Substitutions in a minibinder against a HicB-like antitoxin

The target was a HicB-like antitoxin domain-containing protein, or possibly one domain of it: MRYAVVIEKAEGNYSAYVPDLPGCVATGETVAAVEAEIREAIRFHIDGLKDDGLPAPAPTSLAVSIET

The starting design was a minibinder of 78 residues: SLEARFDELFRMVDELPISEHAIKLIKRILFQAKKSKDPETVAKVLQVAIDQVEAAGVDADELLKKIRELKEEYEALQ

Folding the sequences together gives this model.
Amino acid sequence: MRYAVVIEKAEGNYSAYVPDLPGCVATGETVAAVEAEIREAIRFHIDGLKDDGLPAPAPTSLAVSIET
Amino acid sequence: SLEARFDELFRMVDELPISEHAIKLIKRILFQAKKSKDPETVAKVLQVAIDQVEAAGVDADELLKKIRELKEEYEALQ
Repeated sequence: MRYAVVIEKAEGNYSAYVPDLPGCVATGETVAAVEAEIREAIRFHIDGLKDDGLPAPAPTSLAVSIET
Repeated sequence: SLEARFDELFRMVDELPISEHAIKLIKRILFQAKKSKDPETVAKVLQVAIDQVEAAGVDADELLKKIRELKEEYEALQ
């Protein structure tokens, strides 16, 4: 199962969020660090839903880059 | 102290009448804010915590007030 992830750059810092999993966020000092953190955040989120007897939301979001 | 401010928020979240997963999720969001060294990023992540508390649909006015106050303090550090 694949969830779209958006990574946002700030001054010397990064944040990430998952459009299909509200509240699934991570921060990190590098792209690699924030990617690792959001991967763990997704697993934490999905495991928590499973523990509550709830289904994981379907991944319906796509992230693309558009040249302008 | 900022450490004490976050510790208070963690305690208040623990007291919310919501599922264990929702508590853990909100606490994780607050921890992601706490560990960030960039004030703009902290403020953005605190807003995510606000949104999740509001989505829980419970009476959390005091918690929301304190998260918003902390967010405003980080916004002022720019």

The site combined a helical face of the target, including Glu37, Ala41, Phe44 and His45, with a strand running from Val25 to Gly28. The binder's second helix lay against both, while the following loop and third helix reached target residues such as Glu8, Asn13 and Gly23. All structures and outcomes were computed rather than measured, with each effect judged by comparing predicted interfaces.

Mutant 1. With tyrosine in place of Lys24, tryptophan in place of Arg28 and leucine in place of Ile29, the binder ranked far lower than the starting design. Tyr24 still lay against target Phe44, and Trp28 kept the hydrogen bond to the backbone of target Val25, but the salt bridge to target Glu37 was gone. Leu29 also lost touch with target Gly23. No single substitution could be blamed, and the start remained the working design.

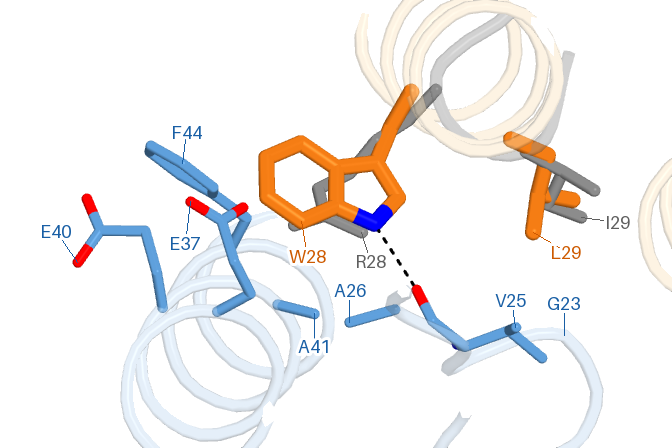
Tryptophan in place of Arg28 and leucine in place of Ile29 near target Gly23, Val25, Glu37 and Phe44, with old side chains gray, new ones orange and target residues blue. Only one of the repeated predictions is pictured each time, with dashes for its possible hydrogen bonds; some don't hold up in repeat predictions, and the text doesn't count them.

Mutant 2. Tyrosine in place of His21 came out far behind in the prediction. This second-helix position still packed against target His45 and Gly48, and it added a hydrogen bond to His45. The contacts did not explain the drop, though a hydroxyl can cost more to pull out of water than its new bond repays.

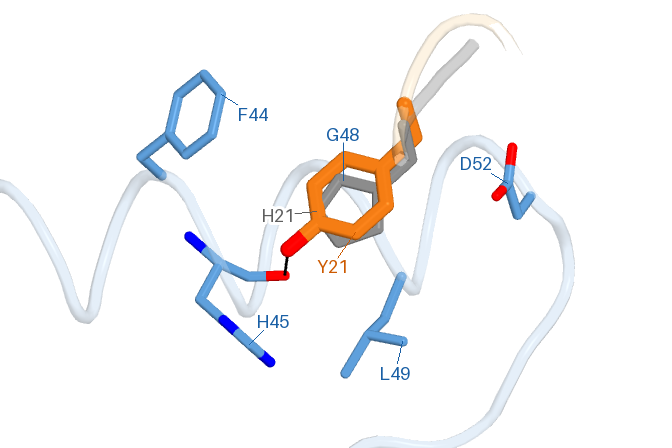
Tyrosine in place of His21, with target Phe44, His45, Gly48 and Leu49.

Mutant 3. Glycine in place of Arg28 ranked lower. Arginine had paired with target Glu37, bonded to the backbone of target Val25 and rested on target Ala41 and Phe44. Glycine, which has no side chain and tends to loosen helices, kept none of this.

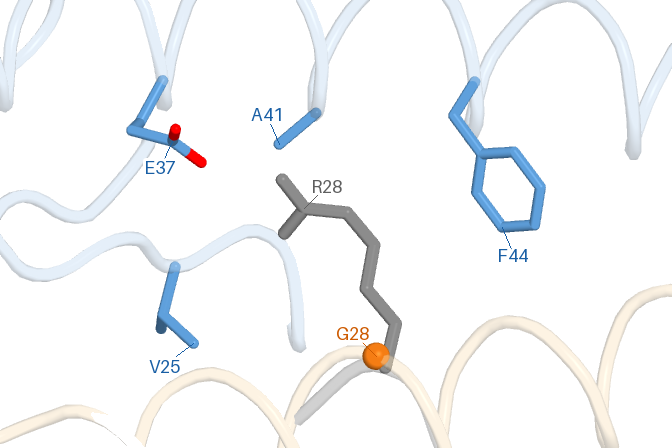
Glycine in place of Arg28, with target Val25, Glu37, Ala41 and Phe44.

Mutant 4. Lysine in place of Arg28 also fell behind the working design. It preserved the packing against target Ala41 and Phe44, but neither the salt bridge nor the backbone hydrogen bond. Positive charge alone seemed insufficient, perhaps because arginine's broad guanidinium group can engage several partners at once.

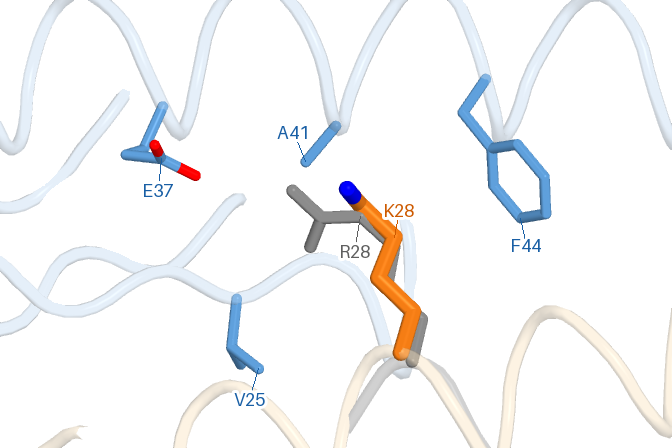
Lysine in place of Arg28, with target Val25, Glu37, Ala41 and Phe44.

Mutant 5. Phenylalanine in place of His21 came out ahead and entered the working design. The ring kept histidine's contacts with target His45 and Gly48 and extended to target Phe44 and Leu49. This largely nonpolar patch probably suited a plain aromatic ring, since tyrosine, which differs only by a hydroxyl, had fared so poorly.

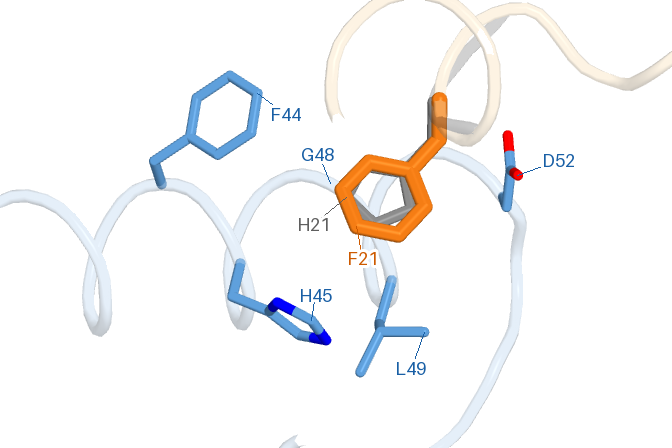
Phenylalanine in place of His21, with target Phe44, His45, Gly48 and Leu49.

Mutant 6. Alanine in place of Glu73, in the fourth helix, ranked higher and was carried forward. Neither residue made a lasting contact with the target, although binder Ser36 now leaned on target Thr27. Any benefit was presumably indirect, possibly through alanine's preference for helices.

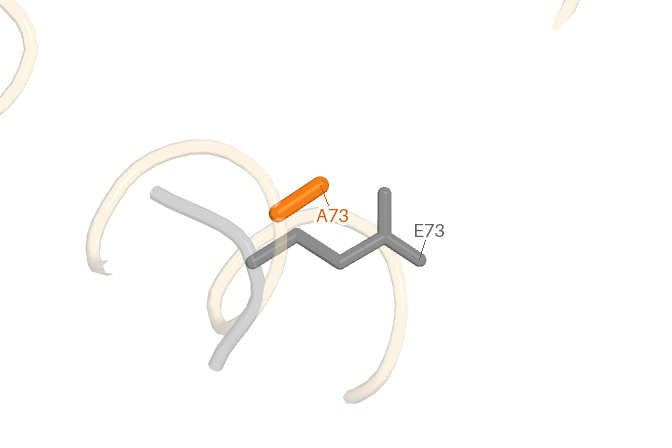
Alanine in place of Glu73, with no target residue near enough to be drawn.

Mutant 7. Aspartate in place of Leu25 put the binder far behind. Leucine had packed from the second helix onto target His45, whereas aspartate only grazed target Gly23, Phe44 and His45. Binder Phe21 also lost target Leu49, and binder Thr41 lost target Thr27. A short, charged side chain was probably a poor fit for a space that leucine had filled.

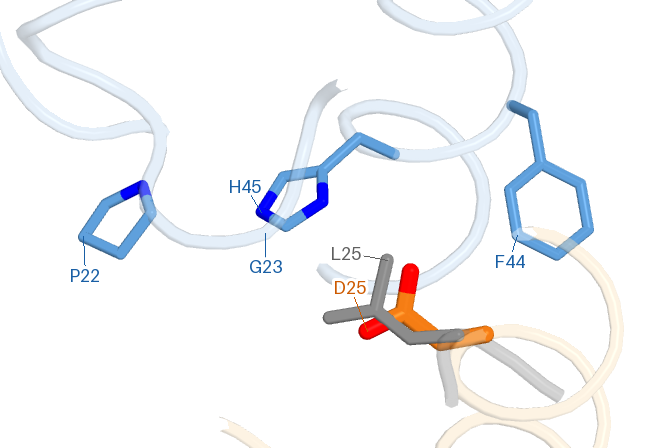
Aspartate in place of Leu25, with target Gly23, Phe44 and His45.

Mutant 8. Tyrosine in place of Arg28, threonine in place of Gln32 and threonine in place of Val45 together ranked far lower. Tyr28 retained arginine's packing without its polar bonds, and Thr32 touched target Ala26 but gave up the hydrogen bonds to target Thr27 and Glu37. Binder position 45 stayed at the margin of the interface. The lost bonds may have outweighed gains elsewhere, including a salt bridge from binder Lys35 to target Glu37.

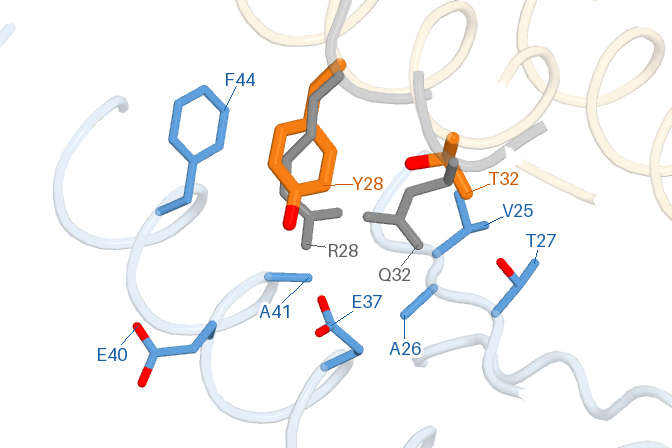
Tyrosine in place of Arg28 and threonine in place of Gln32, with target Val25, Ala26, Thr27, Glu37 and Phe44.

Mutant 9. Tyrosine in place of Gln32 came out behind. The ring packed more widely along the target strand and still bonded to target Glu37, and the residue's backbone still held target Thr27. However, glutamine's side-chain bonds to Thr27 disappeared, as did the bond from binder Lys35 to that residue's backbone. An amide, able both to donate and to accept hydrogen bonds, apparently matched the strand better than added bulk.

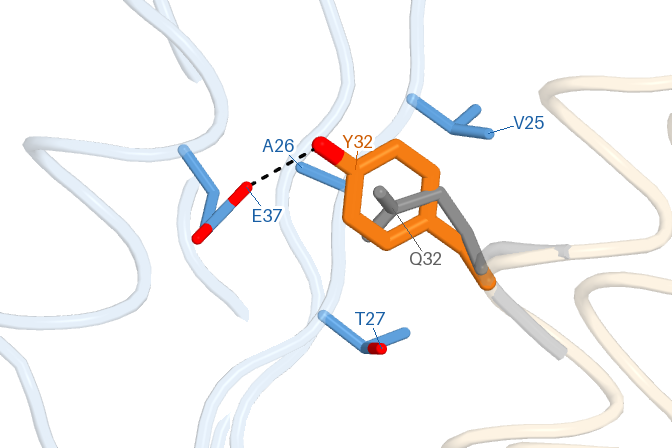
Tyrosine in place of Gln32, with target Val25, Ala26, Thr27 and Glu37.

Mutant 10. With isoleucine in place of Gln52, in the third helix, the design ranked lower. Isoleucine kept the contact with target Gly23 and added target Pro22, so the contacts left the result unexplained. A polar residue may simply have been better suited beside this target loop.

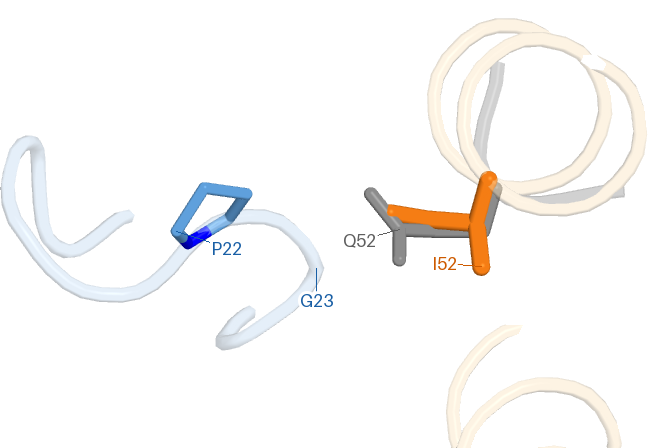
Isoleucine in place of Gln52, with target Pro22 and Gly23.

Mutant 11. The combination of alanine in place of Arg28, leucine in place of Ile29 and glutamate in place of Lys37 finished far behind. Leu29 kept isoleucine's partners, but Ala28 merely brushed target Phe44. In the binder's loop, the new glutamate lost lysine's salt bridge to target Glu29. Removing positive partners from the target's acidic residues was a likely cause, though the shares could not be separated.

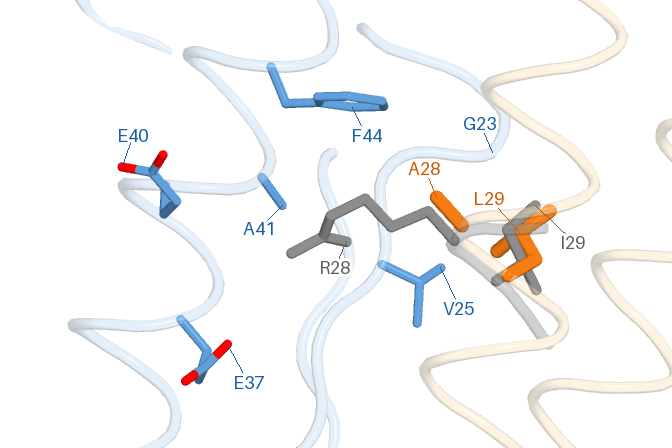
Alanine in place of Arg28 and leucine in place of Ile29, with target Gly23, Val25, Glu37 and Phe44.

Mutant 12. Tyrosine in place of Lys35 ranked far lower. From the end of the second helix, lysine had bonded to both the backbone and the side chain of target Thr27, while tyrosine found no stable partner. Binder Gln32 and Ser36 lost contacts too, suggesting that lysine helped hold this whole stretch against the strand.

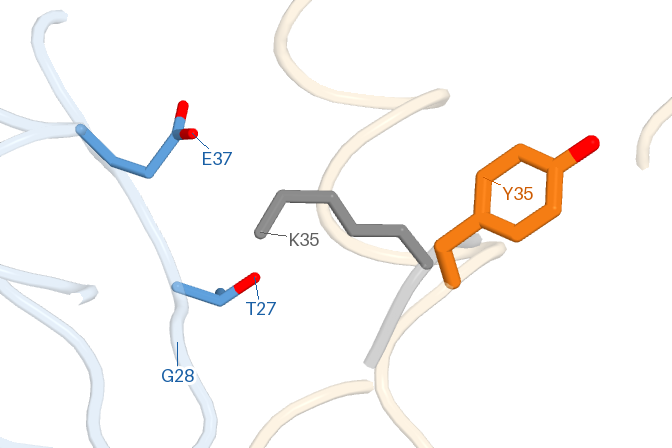
Tyrosine in place of Lys35, with target Thr27, Gly28 and Glu37.

Mutant 13. Threonine in place of Ser36 came out about level and was not kept. This loop residue retained its hydrogen bond to target Asn13 but stopped touching target Thr27. Either small hydroxyl side chain seemed adequate.

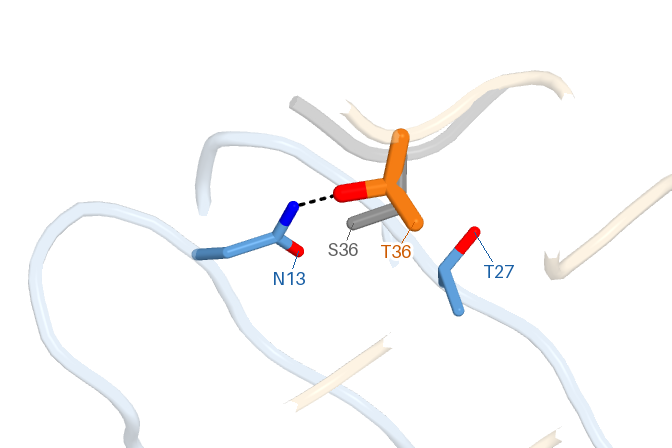
Threonine in place of Ser36, with target Asn13 and Thr27.

Mutant 14. Valine in place of Leu25 fell far behind in the prediction. Both residues packed against target His45, so the contacts offered no clear reason. Taken with the aspartate mutant, the result suggested that leucine's length and shape mattered as well as its nonpolar character.

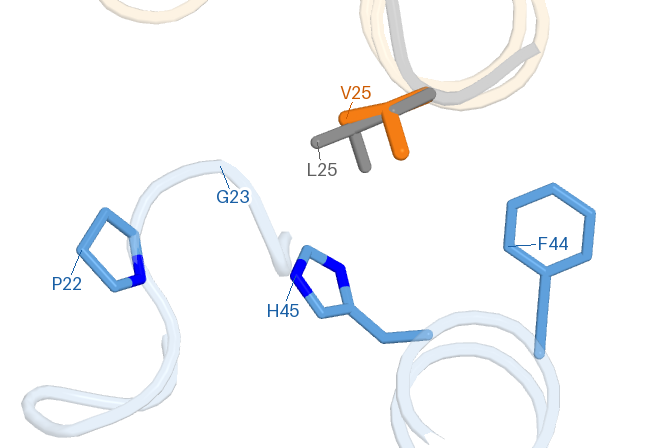
Valine in place of Leu25, with target Gly23, Phe44 and His45.

Mutant 15. Isoleucine in place of Leu9, lysine in place of Ala22 and arginine in place of Lys37 ranked higher, and all three joined the working design. Lys22 formed a salt bridge to target Asp52 where alanine had made no steady contact. Arg37 preserved the pairing with target Glu29, and position 9, in the first helix, stayed off the interface. Elsewhere, binder Phe21 reached target Asp52, binder Leu25 reached target Phe44, and binder Gln52 bonded to the backbone of target Pro22. The new charge pair was a plausible contributor, but no mutant isolated it.

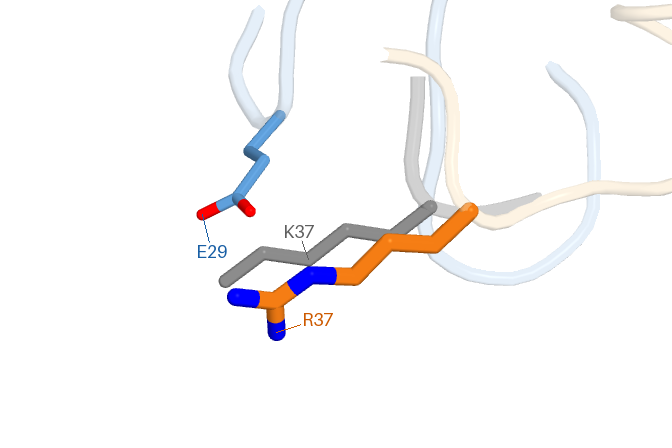
Arginine in place of Lys37, with target Glu29.

Mutant 16. Alanine in place of Asp38 left the ranking essentially unchanged, and the working design kept aspartate. Both loop residues rested against target Asn13, although binder Lys44 lost a hydrogen bond to target Ser15. The carboxylate appeared to contribute little.

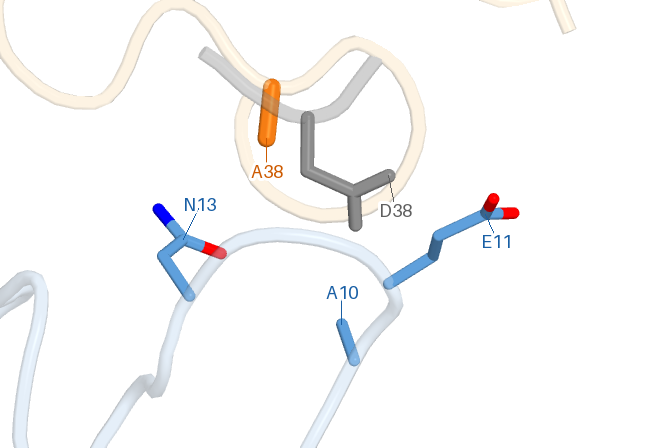
Alanine in place of Asp38, with target Ala10, Glu11 and Asn13.

The best design overall was mutant 15, which carried Ile9, Phe21, Lys22, Arg37 and Ala73. It ranked far higher than the start, and its interface was predicted with confidence.

Its sequence was: SLEARFDEIFRMVDELPISEFKIKLIKRILFQAKKSRDPETVAKVLQVAIDQVEAAGVDADELLKKIRELKEAYEALQ

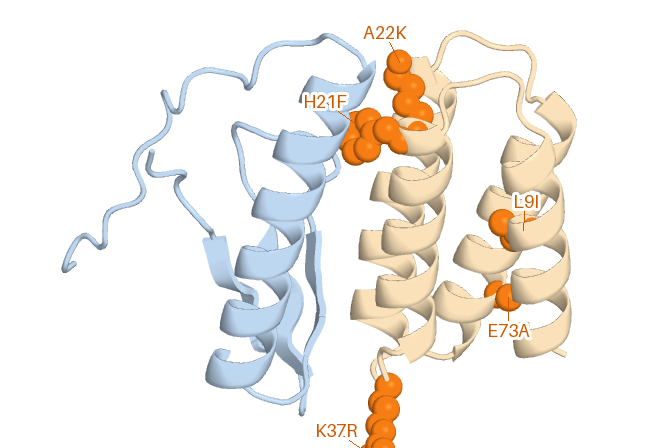
The whole final complex, with the target pale blue, the binder pale orange and side chains that differ from the start as orange spheres.

The predictions favored a binder whose second helix offered nonpolar side chains to the target's helix and hydrogen bonds to its strand. Binder Phe21 and Leu25 covered the patch around target Phe44 and His45. Binder Arg28 linked target Glu37 with the backbone of target Val25, while binder Gln32 and Lys35 held target Thr27. Positive residues at binder positions 22 and 37 faced target Asp52 and Glu29, although their individual worth was untested.

On the binder, threonine at 36 and alanine at 38 were tolerated, and alanine at 73 was favored away from the interface. The predictions went against tyrosine at 21, 32 or 35, shorter side chains at 25, isoleucine at 52 and every mutant that replaced Arg28. Extra contacts alone did not reliably raise a design's rank, particularly when hydrogen bonds to the target's strand were lost in exchange.